A tyrosine on one of the target's helices, with leucines and an aspartate close by, was the landmark of this binding site. The target was a thioredoxin family protein from Bacillaceae, possibly a single domain of it, and the binder was a 122-residue nanobody, numbered sequentially along its chain. All structures and all gains or losses in binding described here came from computation, and none was checked by experiment.

Target sequence: MKQQLSYLILTSFLLTSGCWATEAVTNYPFENEEEQIITVLFSNNHTIQNESSFYDALLEFQQLYPDYDLPLTIVYEDERDIIQYFEITEFPTLLVIDGQTVELRIEGHHGKEDILNKLNSIVPQQM

Starting nanobody: QVQLVESGGGLVQAGASLRLSCAASGSISSVMILYMGWYRQAPGKQRELVAAIQNGNGFTNYADSVKGRFTISRDRAKNMVYLQMNSLKPEDTAVYYCNFYFYGGSGFYESWGQGTQVTVSS

In the starting model, the nanobody's CDR1 and CDR3 met around that tyrosine, Y55, while CDR2 lay by the target strand carrying T73 and I74.

Round 1 made the replacements Y101H and F108V in CDR3. Y101 had no stable contact, whereas F108 rested on the target's I48 and Y55. Predicted affinity fell. H101 also found no partner, and V108 kept I48 but lost Y55, suggesting that valine was too short to span both. The starting design remained the current lead.

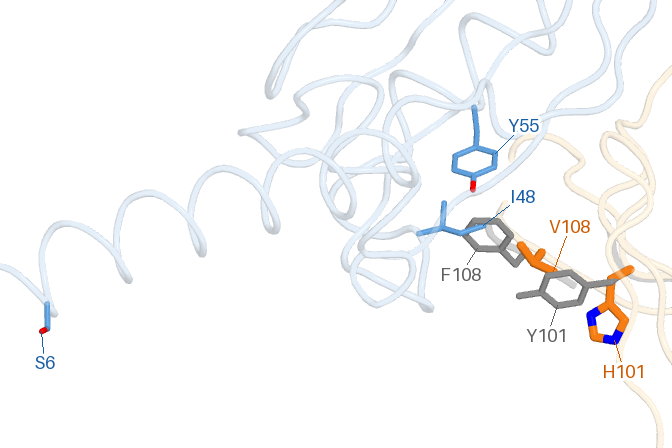
F108V and Y101H near target S6, I48 and Y55, with old side chains gray, new ones orange and target residues blue. Only one of the repeated predictions is pictured each time, with dashes for its possible hydrogen bonds; the description keeps to bonds found in a majority of the models.

Round 2 combined Y35Q in CDR1 with Y101L. The nanobody's Y35 had lain against target I9 and I74 and hydrogen-bonded to Y76, while Y101 was unengaged. The calculation disfavored the pair. Neither new side chain held a contact, the pose shifted, and binder L34 left the target's Y55 and I74. Removing the ring at position 35 may have unsettled this part of CDR1.

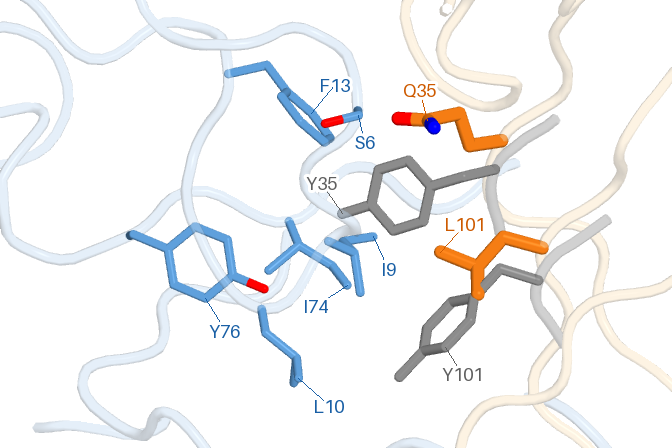
Y35Q and Y101L with target I9, F13, I74 and Y76.

Round 3 tested M32L in CDR1 and F59R in CDR2. M32 had touched the target's L58 and L59, and F59 its F13. Predicted affinity was higher, and this variant became the current lead. L32 kept both leucines and added Y55, while R59 formed a salt bridge with target E79. A branched aliphatic side chain plausibly suited the hydrophobic helix face, and arginine offered a charge partner that phenylalanine could not, though their contributions could not be separated. The gain came despite binder Y35 losing its hold on I74 and Y76.

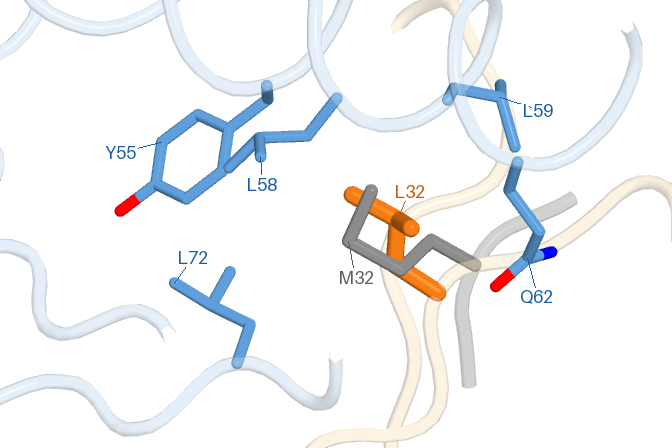
M32L among target Y55, L58, L59, Q62 and L72.

In round 4, the replacements were L32Y and Y103N. L32 sat on the target's Y55, L58 and L59, and Y103, in CDR3, lay on Y55 and L59 and hydrogen-bonded to D56. Predicted affinity fell sharply. The variant could not be placed reliably on the target, so its contacts were unknown. Altering both residues that covered Y55 and L59 may have disrupted too much of the hydrophobic center.

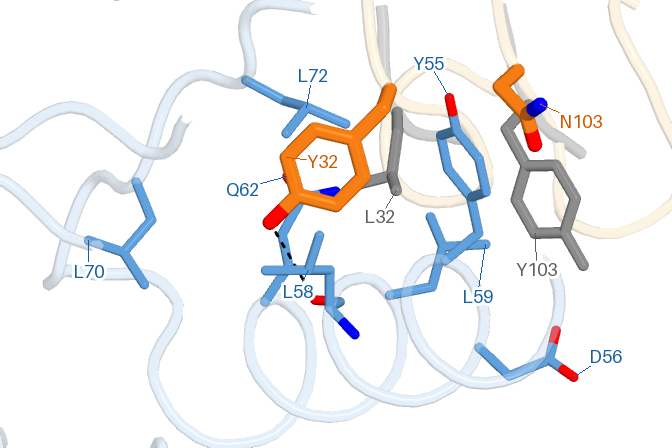
L32Y and Y103N with target Y55, D56, L58 and L59.

Round 5 paired L32A with N55W in CDR2. L32 occupied the same helical patch, and the nanobody's N55 only grazed target P71. The calculation strongly disfavored this variant, and no dependable binding geometry emerged. Alanine would have covered little of the patch, and tryptophan may have been hard to accommodate, but either could have been responsible.

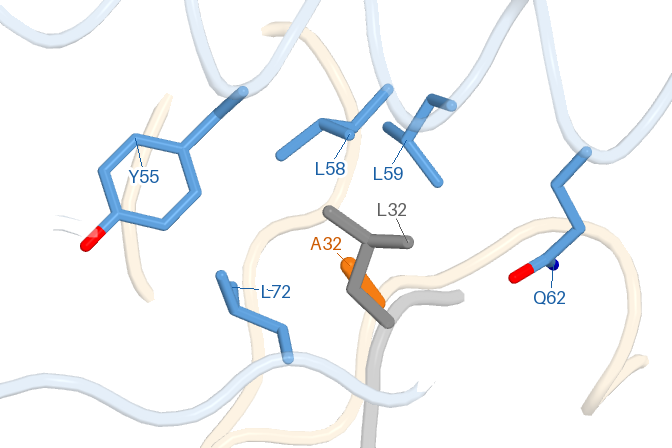
L32A beside target Y55, L58 and L59.

Round 6 introduced L32I and F108I. In the current lead, both old side chains touched target Y55, with L32 also on L58 and L59. Predicted affinity was lower. I32 retained the leucines but exchanged Y55 for L72, and I108 touched I48 instead of Y55. The salt bridge from binder R59 to E79 also disappeared. Both replacements preserved hydrophobicity, so the likelier problem was shape, as isoleucine branches closer to the backbone.

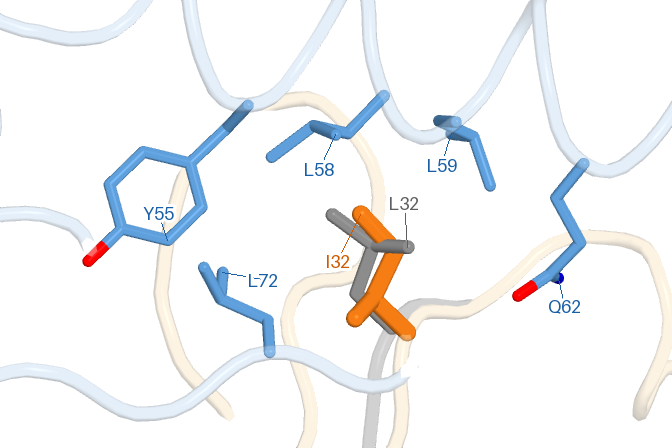
L32I with target Y55, L58, L59 and L72.

V31L and Y103L followed in round 7. V31, in CDR1, had hydrogen-bonded through its backbone to target Q62, and Y103 had engaged Y55, L59 and D56. The pair was expected to reduce affinity. L31 preserved the bond to Q62, which needed no particular side chain, but L103 held only Y55. Binder L32 also slipped off Y55, and R59 lost E79. Leucine's shorter reach and lack of a hydroxyl at position 103 probably contributed.

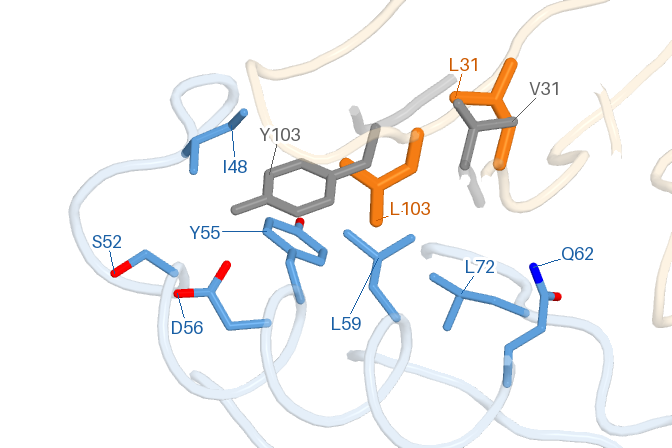
Y103L and V31L near target Y55, D56, L59 and Q62.

Round 8 changed CDR3 with Y103V and G105I. Y103 had the same partners, while G105 lay at the fringe of target D56 and L59. Predicted affinity dropped. V103 touched only Y55, and I105 made no lasting contact, so the bulk added at one position apparently did not make up for that removed at the other. Binder L32 again lost Y55, and the salt bridge to E79 broke.

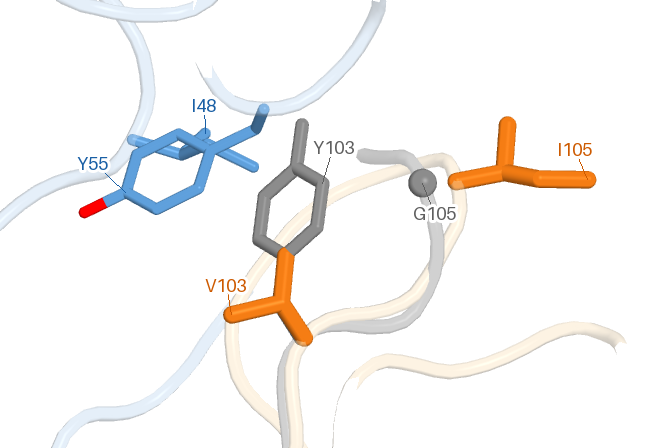
Y103V and G105I near target I48 and Y55, with the old binder laid onto the new pose.

Round 9 brought together G56P in CDR2 and F108Q. The nanobody's G56 had skimmed target I38, P71, L72 and T73, and F108 had rested on Y55. Predicted affinity was much lower. P56 touched P71 and Q108 touched I48, but the contact from position 108 to Y55 was gone, binder L34 left L72, and Y103 left L59. Proline restricts the backbone and lacks an amide hydrogen, which may have been awkward against a strand, and glutamine was probably a poor substitute for an aromatic ring.

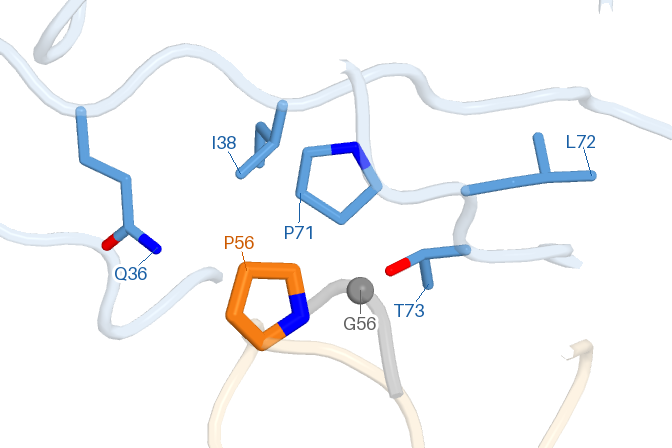
G56P beside target I38, P71, L72 and T73.

Round 10 returned to L32Y, this time with Y103F. The old residues shared the target's Y55 and L59, with L32 also on L58 and Y103 bonded to D56. The variant was disfavored by the calculation. In a shifted pose, Y32 hydrogen-bonded to the backbone of L58 and touched L58, L59, Q62 and L72, but not Y55. F103 lay on I48, Y55 and L59 without the D56 bond, and binder R59 lost E79. The decline was milder than with Y103N alongside the same L32Y, suggesting that phenylalanine served better than asparagine at position 103.

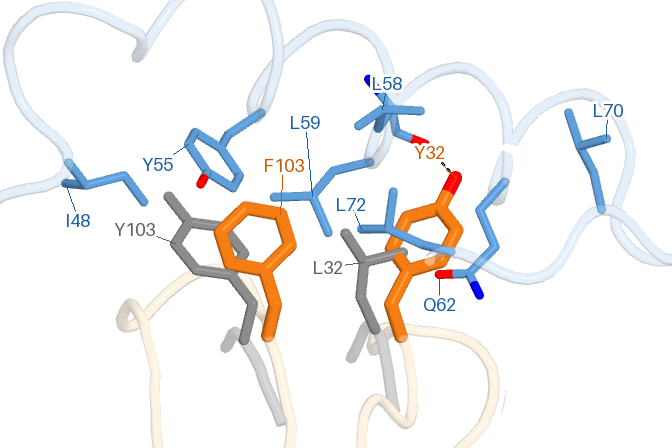
L32Y and Y103F with target I48, Y55, L58, L59 and Q62, with the old binder laid onto the new pose.

The replacements in round 11 were G56R and Y103I. Binder G56 lay loosely against the target's P71 to T73 stretch, and Y103 spanned Y55, D56 and L59. They were expected to reduce affinity greatly. The model of the complex was too uncertain to show contacts. Arginine may have lacked room where glycine had been, and isoleucine could not have bonded to D56 through its side chain.

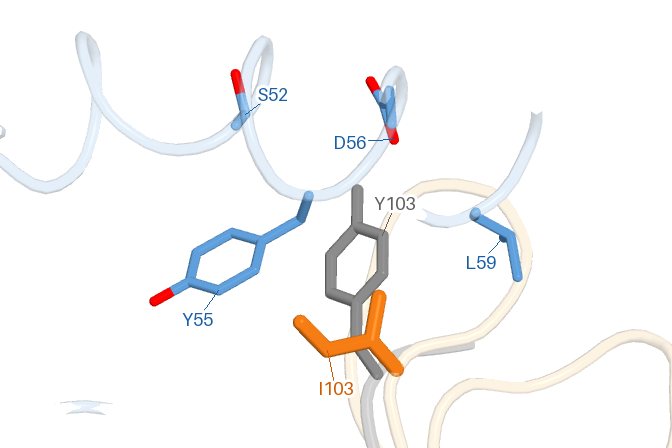
Y103I near target S52, Y55, D56 and L59, with the variant laid onto the earlier design's pose.

Round 12 tried N55R and Y101D. The nanobody's N55 had only brushed target P71, and Y101 had no regular partner. Predicted affinity rose, and both replacements entered the current lead. R55 formed a salt bridge with target D69, and framework residue R76 gained a hydrogen bond to the backbone of target I37. D101 remained unengaged. The long, positive side chain reaching an acidic loop was the more evident explanation, although an indirect effect of D101 could not be excluded.

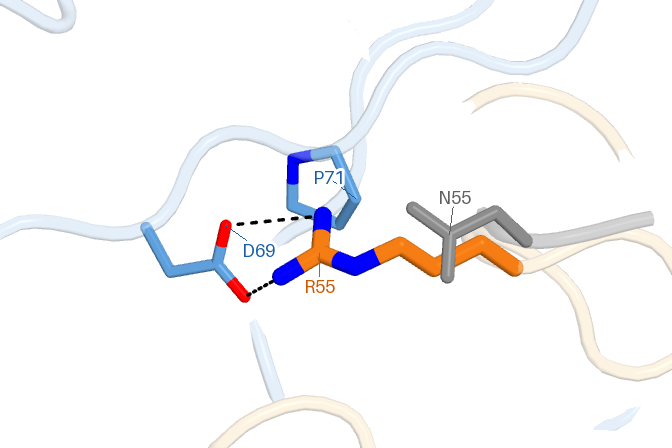
N55R with target D69 and P71.

Round 13 altered CDR1 with L32F and Y35E. L32 still covered target Y55, L58 and L59, while Y35 by then had only a marginal contact with I74. Predicted affinity declined. F32 touched L58, L59, Q62 and L72 but missed Y55, much as tyrosine had, and E35 found no partner. Binder S29 lost its backbone bond to Q62, and L34 moved from L72 to Y55. The larger ring may have displaced the loop, and the unpaired charge may have added a cost.

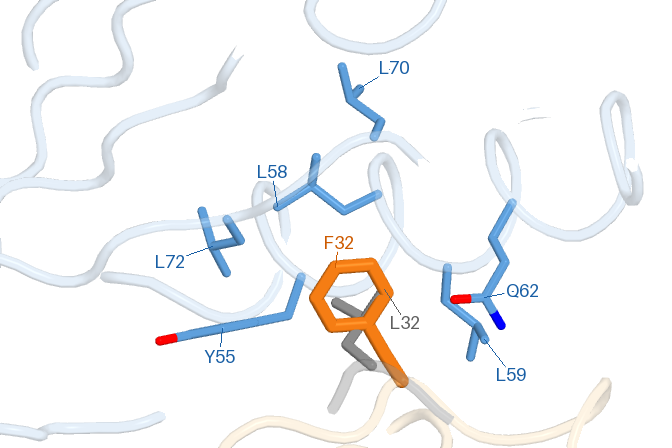
L32F among target Y55, L58, L59, Q62 and L72.

Round 14 made Q54E and N57S in CDR2. Q54 had lightly touched target T73 and I74. N57 had lain on F30 and T73, with backbone hydrogen bonds to E31 and T73. The calculation favored the pair, which was carried into the current lead. S57 kept those contacts and added a backbone-to-backbone bond with target N32, while binder R55 settled against P71. The smaller serine may have let the main chains approach more closely. E54 merely grazed T73, so the contacts did not explain any part it played.

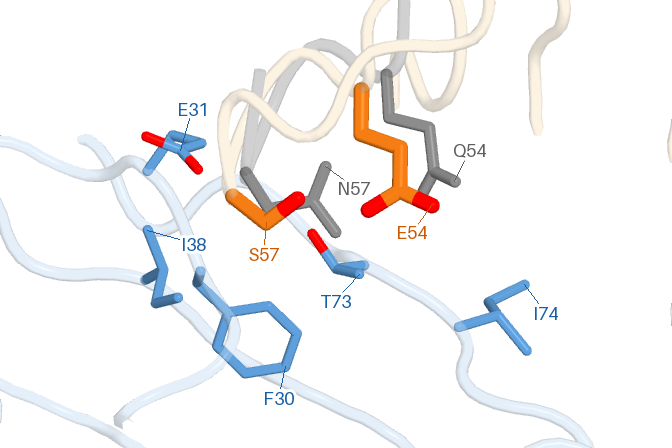
N57S and Q54E near target F30, E31, T73 and I74.

Round 15 combined G58E in CDR2 with Y103K. Binder G58 had scarcely reached target E31, and Y103 lay on Y55 and bonded to D56. Predicted affinity was essentially unchanged, and the current lead was retained. E58 rested against the target's E31 and N32, and K103 kept Y55 without a bond to D56. Binder R76 lost I37 and P71, and F108 lost I48. Gains and losses may have canceled, with lysine's long aliphatic stem partly standing in for the ring.

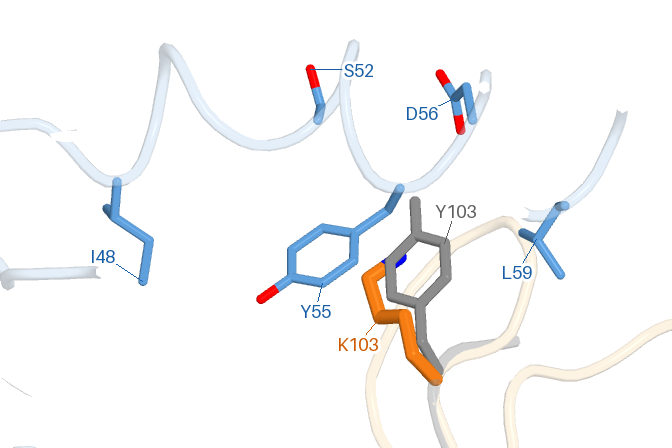
Y103K near target S52, Y55, D56 and L59.

The best design was the one from round 14, carrying M32L, Q54E, N55R, N57S, F59R and Y101D. Its predicted affinity was much higher than that of the start, and its interface was modeled with confidence.

Final nanobody: QVQLVESGGGLVQAGASLRLSCAASGSISSVLILYMGWYRQAPGKQRELVAAIERGSGRTNYADSVKGRFTISRDRAKNMVYLQMNSLKPEDTAVYYCNFDFYGGSGFYESWGQGTQVTVSS

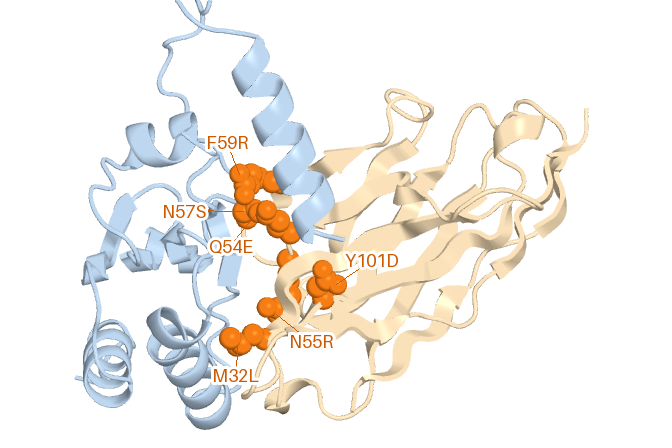
The final complex, with the target pale blue, the binder pale orange and side chains that differ from the start as orange spheres.

Taken together, the predictions favored a closely fitted hydrophobic center around target Y55. On the binder, this meant leucine at 32 against Y55, L58 and L59, phenylalanine at 108 against I48, Y55 and I74, and L34 on L72 and I74. Tyrosine at 103 both covered Y55 and bonded to D56, although lysine was tolerated alongside G58E. Around this center, the calculation favored arginines facing acidic target residues, with R55 and R76 at D69 and R59 at E79. Backbone bonds completed the interface, from binder S29 and V31 to Q62 and from a small S57 to E31, N32 and T73.

The disfavored variants carried alanine, isoleucine or an aromatic ring at binder position 32, a smaller or polar side chain at 108, or an aliphatic residue, asparagine or phenylalanine at 103. Others had proline or arginine in place of G56, tryptophan at 55, or glutamine or glutamate at 35. Because replacements always came in pairs, these were cautions about combinations more than verdicts on single residues. Overall, the predictions favored keeping Y55 well covered while adding charge pairs and backbone bonds at the rim.